A nanobody against an Enterococcus DNA repair methyltransferase

Let's begin with an arginine. It sits on a helix of our target, the methylated-DNA--protein-cysteine methyltransferase of Enterococcus, and offers a binder both a charged tip to pair with and a long stem to lie against.

Here is the target: MHLTVSQIQLNEEMYELGVTDQGAAYFGRLAEHAELALFFPYAEIHECSQTPERYAKPLKAYFAGEPVAFDFPFDFVGTPFQQTVWQALTEVPYGTTVSYSELAARIQRPSAVRAVANAVGRNPMMIIVPCHRVLGKNGRLTGYRGGLPIKRQLLQLEGIPYKE

And here is the starting nanobody, numbered sequentially rather than by an antibody scheme: EVQLVESGGGLVQPGGSLRLSCAASGSTIGDSDVAWYRQAPGKGRELVAGIINGVETVYADSVKGRFTISRDNAKNTLYLQMNSLRPEDTAVYYCAFLQISYGEFPNYLYWGQGTLVTVSS

Every structure and binding effect we discuss is computed, not measured.

Our arginine, target R122, starts out with a salt bridge to binder D33 in CDR1 and a hydrogen bond to binder N53 in CDR2. CDR3 reaches across it toward the target loop around Y144, while the framework leans on the target helix bearing A34. Each design is built on the baseline, the best so far, and compared with it.

We start with A35L+N53D. Binder A35, in CDR1, only grazes target L38, and N53 holds R122. Once these substitutions are introduced, the nanobody becomes a far weaker predicted binder. No reliable pose emerges, so the contacts cannot tell us why, even though aspartate looks a natural partner for arginine.

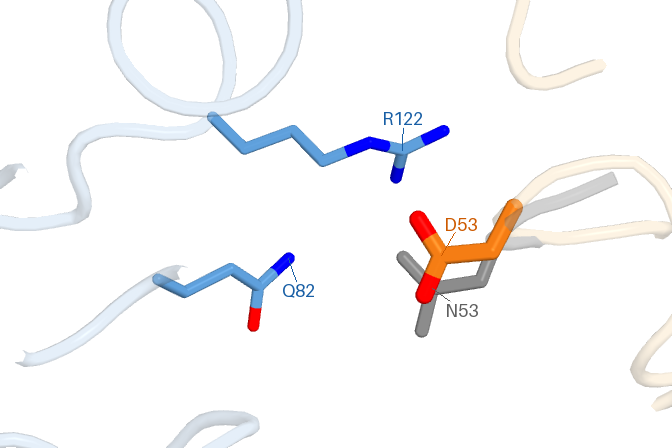
N53D laid onto the earlier pose near target Q82 and R122, with the old side chain gray, the new one orange and target residues blue. In every panel, a dashed line is a polar contact in that particular model; only those that persist from model to model count as bonds in the text.

In Y102G+P106A, both in CDR3, the tyrosine rests on target Y100 and A117, and the proline on target L148, with a backbone hydrogen bond. Placed in the baseline, the pair leaves predicted binding about where it was. Neither replacement makes firm contact, suggesting that the old contacts are dispensable or their loss is offset.

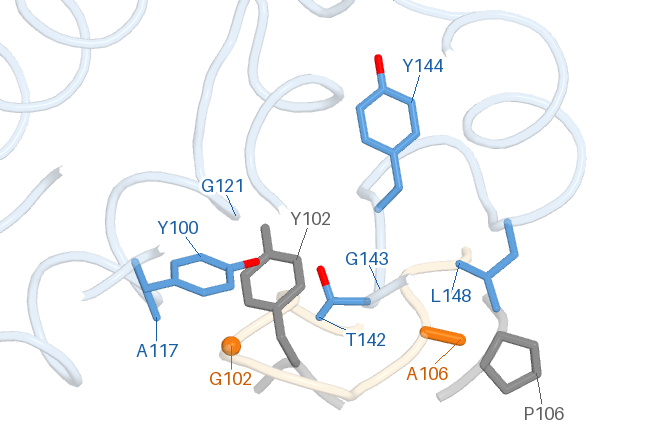
Y102G+P106A with target Y100, A117, Y144 and L148.

Now take I52L+Y108L. I52 in CDR2 touches target L38, and Y108 in CDR3 lies against target E35, G121, Y144 and R145. For this variant, computed affinity declines. Losing the broad ring may matter, but the pose is uncertain and either substitution could be responsible.

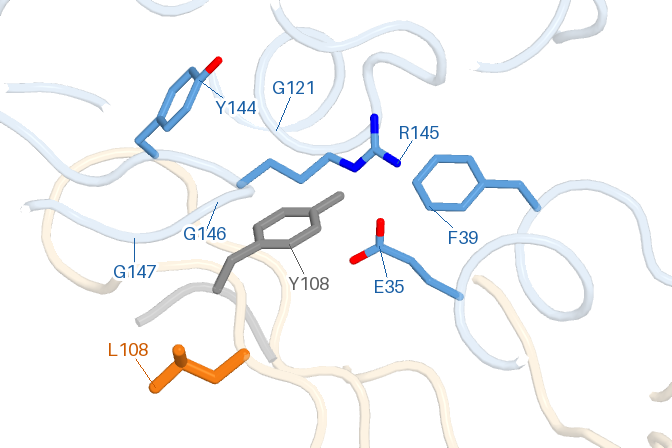
Y108L with target E35, G121, Y144 and R145.

I52R+Y108I replaces the same two residues. Modeling suggests that the binder roughly retains its affinity. I108 has no lasting contact, but R52 hydrogen bonds to the backbone of target L38 and F39 and touches P41, which may compensate. We keep the starting baseline.

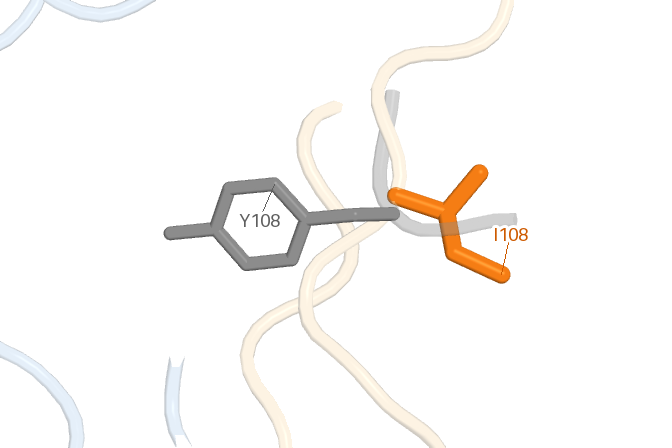
Y108I, with the old binder laid onto the new pose.

S32G+I100F changes a CDR1 serine with no stable contact and a CDR3 isoleucine lying on target N118, G121 and R122. If both were made, binding would be expected to improve. G32 stays unengaged, while F100 covers G121 and R122. A flat ring plausibly suits a glycine and an arginine stem, though we cannot divide the credit. Both substitutions enter the baseline.

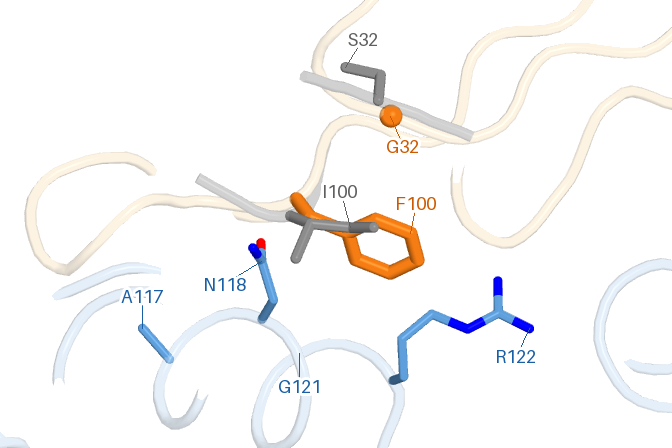
S32G+I100F with target N118, G121 and R122.

Within CDR3, L98P+G103L alters a leucine touching target L38 and a glycine skimming target Y100, A117, T142 and G143. With these introduced, the nanobody is predicted to bind far more weakly. P98 still meets L38, and L103 finds no steady partner. Perhaps adding proline or removing glycine strains the loop.

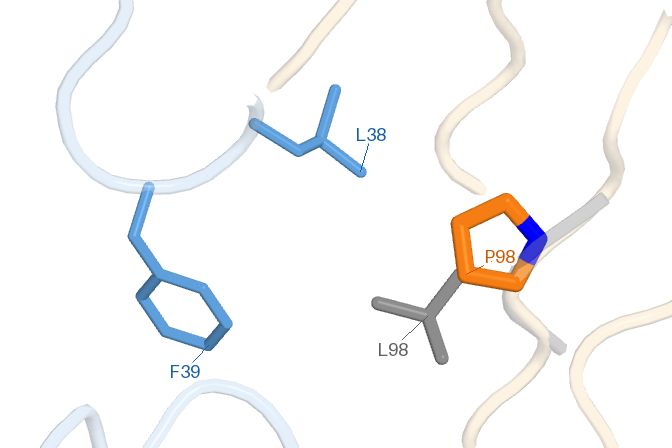
L98P with target L38 and F39.

In V58A+N107V, the CDR2 valine sits on target P41 and Y42, and the CDR3 asparagine on target Y144. This pair shifts modeled binding unfavorably. A58 keeps both partners, V107 moves to target G121 and R145, and CDR2 even gains contacts, so the loss has no evident explanation.

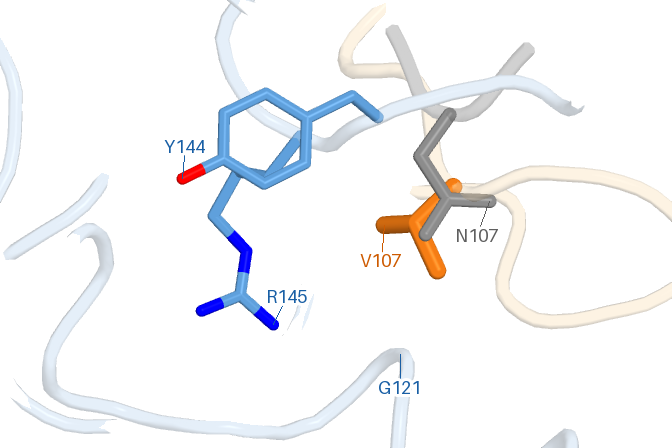
N107V with target G121, Y144 and R145.

F100Y+N107S changes that asparagine again, along with the ring over target G121 and R122. Here predicted affinity improves, and both substitutions are carried forward. Binder Y100 also reaches target N118, binder D33 settles against R122, and S107 just brushes target G147. The longer, more polar tyrosine may suit this polar stretch of helix.

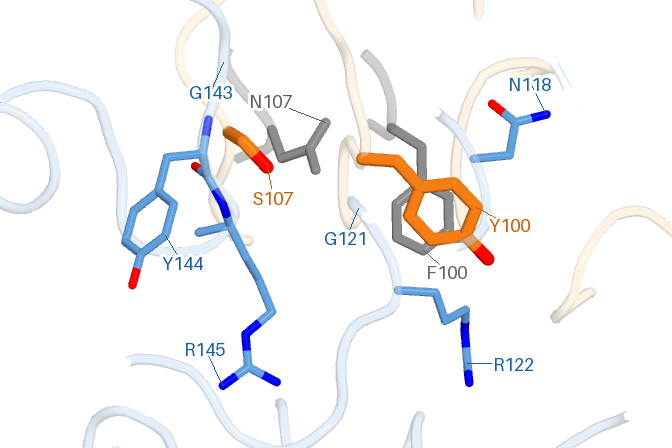
F100Y+N107S with target N118, G121, R122 and Y144.

L109Y enlarges a CDR3 leucine resting on target E35. Modeling suggests a large loss of affinity. The tyrosine keeps E35 and adds target L38, so contacts alone don't explain it; the ring may be too bulky here.

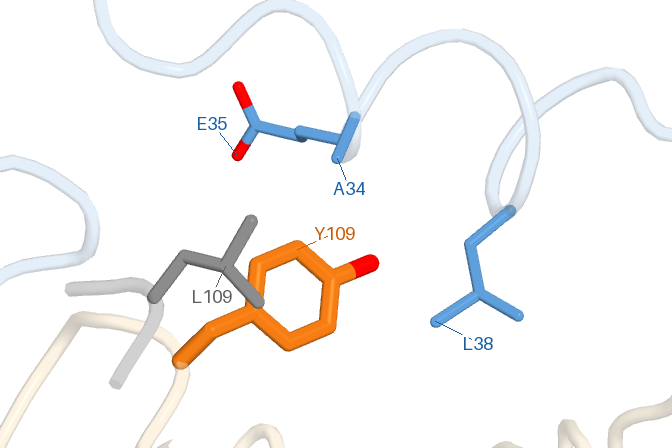
L109Y with target A34, E35 and L38.

Y59I replaces a CDR2 residue whose backbone hydrogen bonds to target Y42. If it were made, we would expect binding to be essentially untouched. The bond survives, presumably because it needs no particular side chain. The baseline keeps Y59.

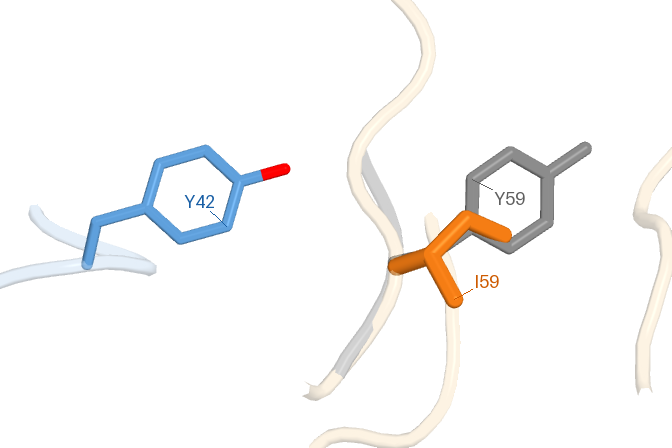
Y59I with target Y42.

Consider Y100D+G103E. The binder's tyrosine covers target N118, G121 and R122, and its glycine grazes target T142 and G143. Once both acids are in, the nanobody becomes a much weaker binder in the prediction. There is no dependable pose, but a short carboxylate is probably a poor replacement for a ring's surface, even beside arginine.

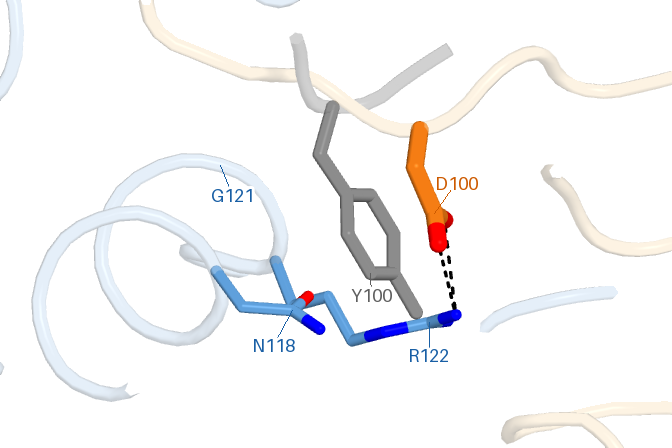
Y100D with target N118, G121 and R122.

Y100F removes only the hydroxyl from that same tyrosine. Placed in the baseline, it shifts computed binding unfavorably. The ring loses target N118, and binder D33 no longer nestles against R122. This isolates a benefit of the hydroxyl, likely through those contacts.

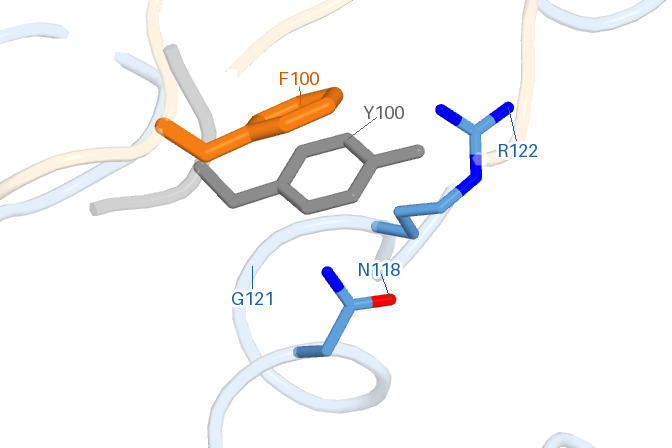
Y100F with target N118, G121 and R122.

Y100D+S107W exchanges the ring over target R122 for an acid and enlarges the serine near target G147. For this variant, predicted affinity declines steeply. No pose can be trusted, though both designs containing D100 fare badly, which casts suspicion on the aspartate.

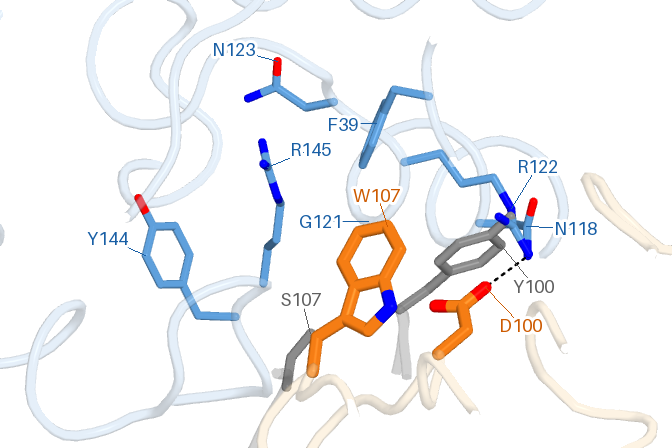
Y100D+S107W with target N118, R122, Y144 and R145.

Now Y102G comes alone, removing a ring that at this point lies on target R114 and A117. Modeling suggests a large gain in affinity, and this becomes the baseline. Binder G102 and Y100 form backbone-to-backbone hydrogen bonds with target Y144 and R145 respectively, and binder L98 gains target E35 and R145. Glycine seems to let the two main chains draw together. Its earlier, neutral appearance came with P106A and a different baseline, so the benefit apparently depends on context.

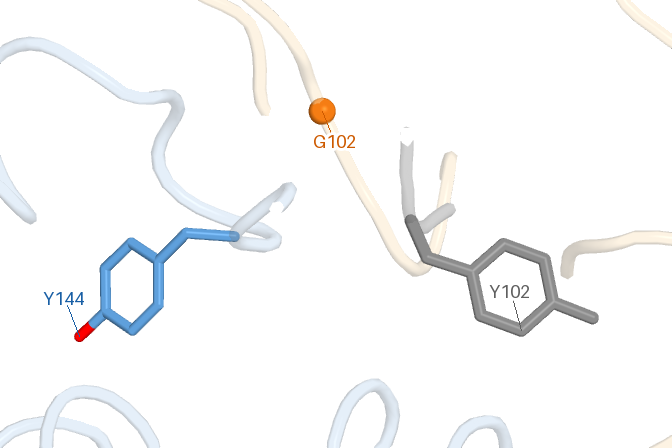
Y102G with target Y144, the old binder laid onto the new pose.

In L98Y+S107T, the leucine is nested among target E35, L38, F39 and R145, and the serine skims target R145 through G147. With both changed, binding is expected to be compromised. Y98 hydrogen bonds to the backbone of target G121, but loses E35, and both backbone bonds to Y144 and R145 disappear. The larger ring may prop the loops apart.

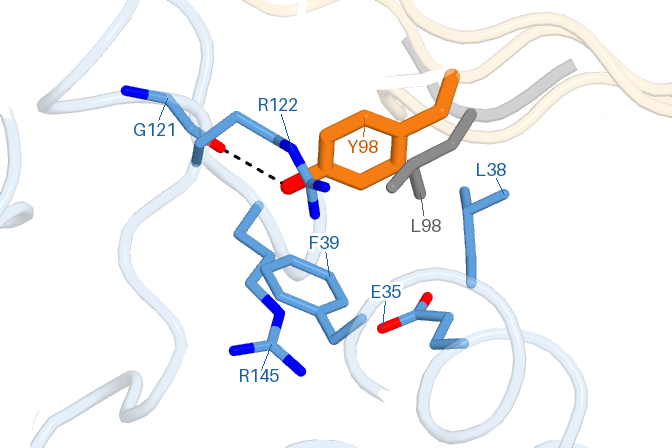
L98Y with target E35, L38, F39, G121 and R145.

L98R+S101G changes that nested leucine and a CDR3 serine touching target G143. Once they are introduced, the modeled nanobody binds far more weakly. R98 forms a salt bridge with target E35 but sits close to target R122 and R145. The pose shifts, and binder Y100 loses its backbone bond. Charge repulsion is a plausible cause, though G101 may also loosen the loop.

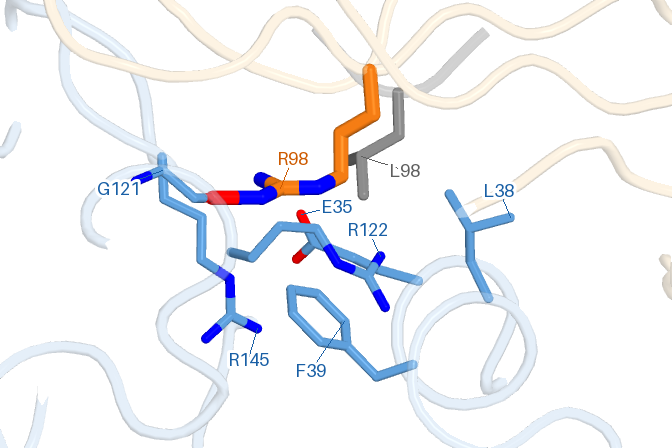
L98R with target E35, R122 and R145.

S107G+Y108P replaces the serine skimming the target loop and a tyrosine that now leans on target R29. In the baseline, the pair moves predicted binding unfavorably. Both replacements make only glancing contact, binder N53 loses its hydrogen bond to R122, and binder L98 loses E35 and R145. An altered CDR3 backbone may be to blame.

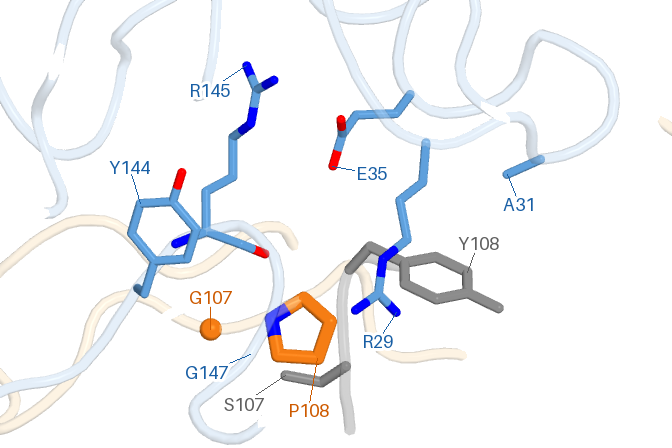
S107G+Y108P with target R29, E35, Y144 and R145.

A35V+Y108H changes the alanine grazing target L38 and the tyrosine on target R29. For this variant, computed affinity falls sharply. V35 presses on L38, H108 scarcely reaches target Y144, and the pose shifts, with binder L98 again losing E35 and R145. Both designs that enlarge A35 do badly, hinting at crowding, but neither isolates it.

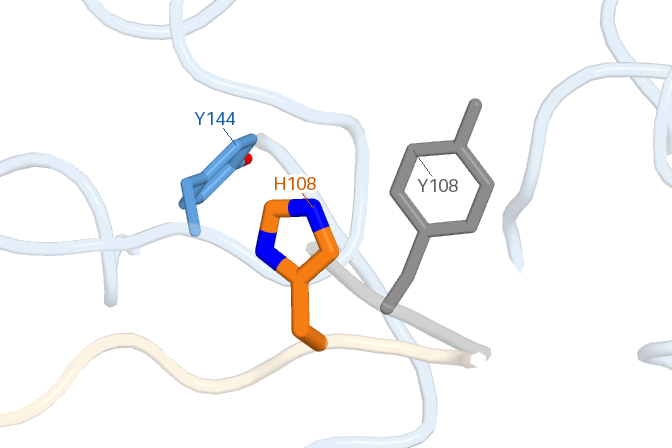
Y108H with target Y144, the old binder laid onto the new pose.

The best design overall is therefore S32G+I100Y+Y102G+N107S, with a confidently modeled interface and far better predicted binding than the start: EVQLVESGGGLVQPGGSLRLSCAASGSTIGDGDVAWYRQAPGKGRELVAGIINGVETVYADSVKGRFTISRDNAKNTLYLQMNSLRPEDTAVYYCAFLQYSGGEFPSYLYWGQGTLVTVSS

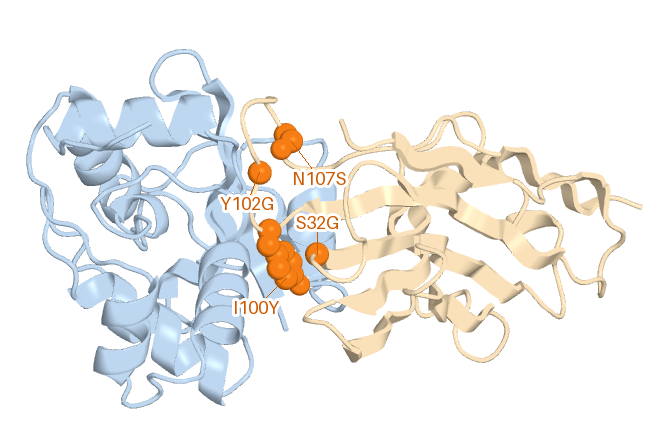
The whole final complex, target pale blue and binder pale orange, with side chains that differ from the start as orange spheres.

So what does this target want? The predictions favor surrounding its R122 with an acid at binder position 33, a hydrogen-bonding asparagine at 53 and a ring at 100, tyrosine ahead of phenylalanine. In that setting they favor glycine at 102, with the CDR3 backbone pairing against target Y144 and R145. Leucines at binder positions 98 and 109 suit the target helix around E35, while V58 covers target P41 and Y42, and position 59 accepts tyrosine or isoleucine.

The predictions disfavor tyrosine at 109. On the weaker evidence of paired substitutions, they also argue against aspartate at 100, extra bulk at 35, and proline, tyrosine or arginine at 98. Above all, they favor keeping CDR3 close against the target's loop, even where a larger side chain would add a contact.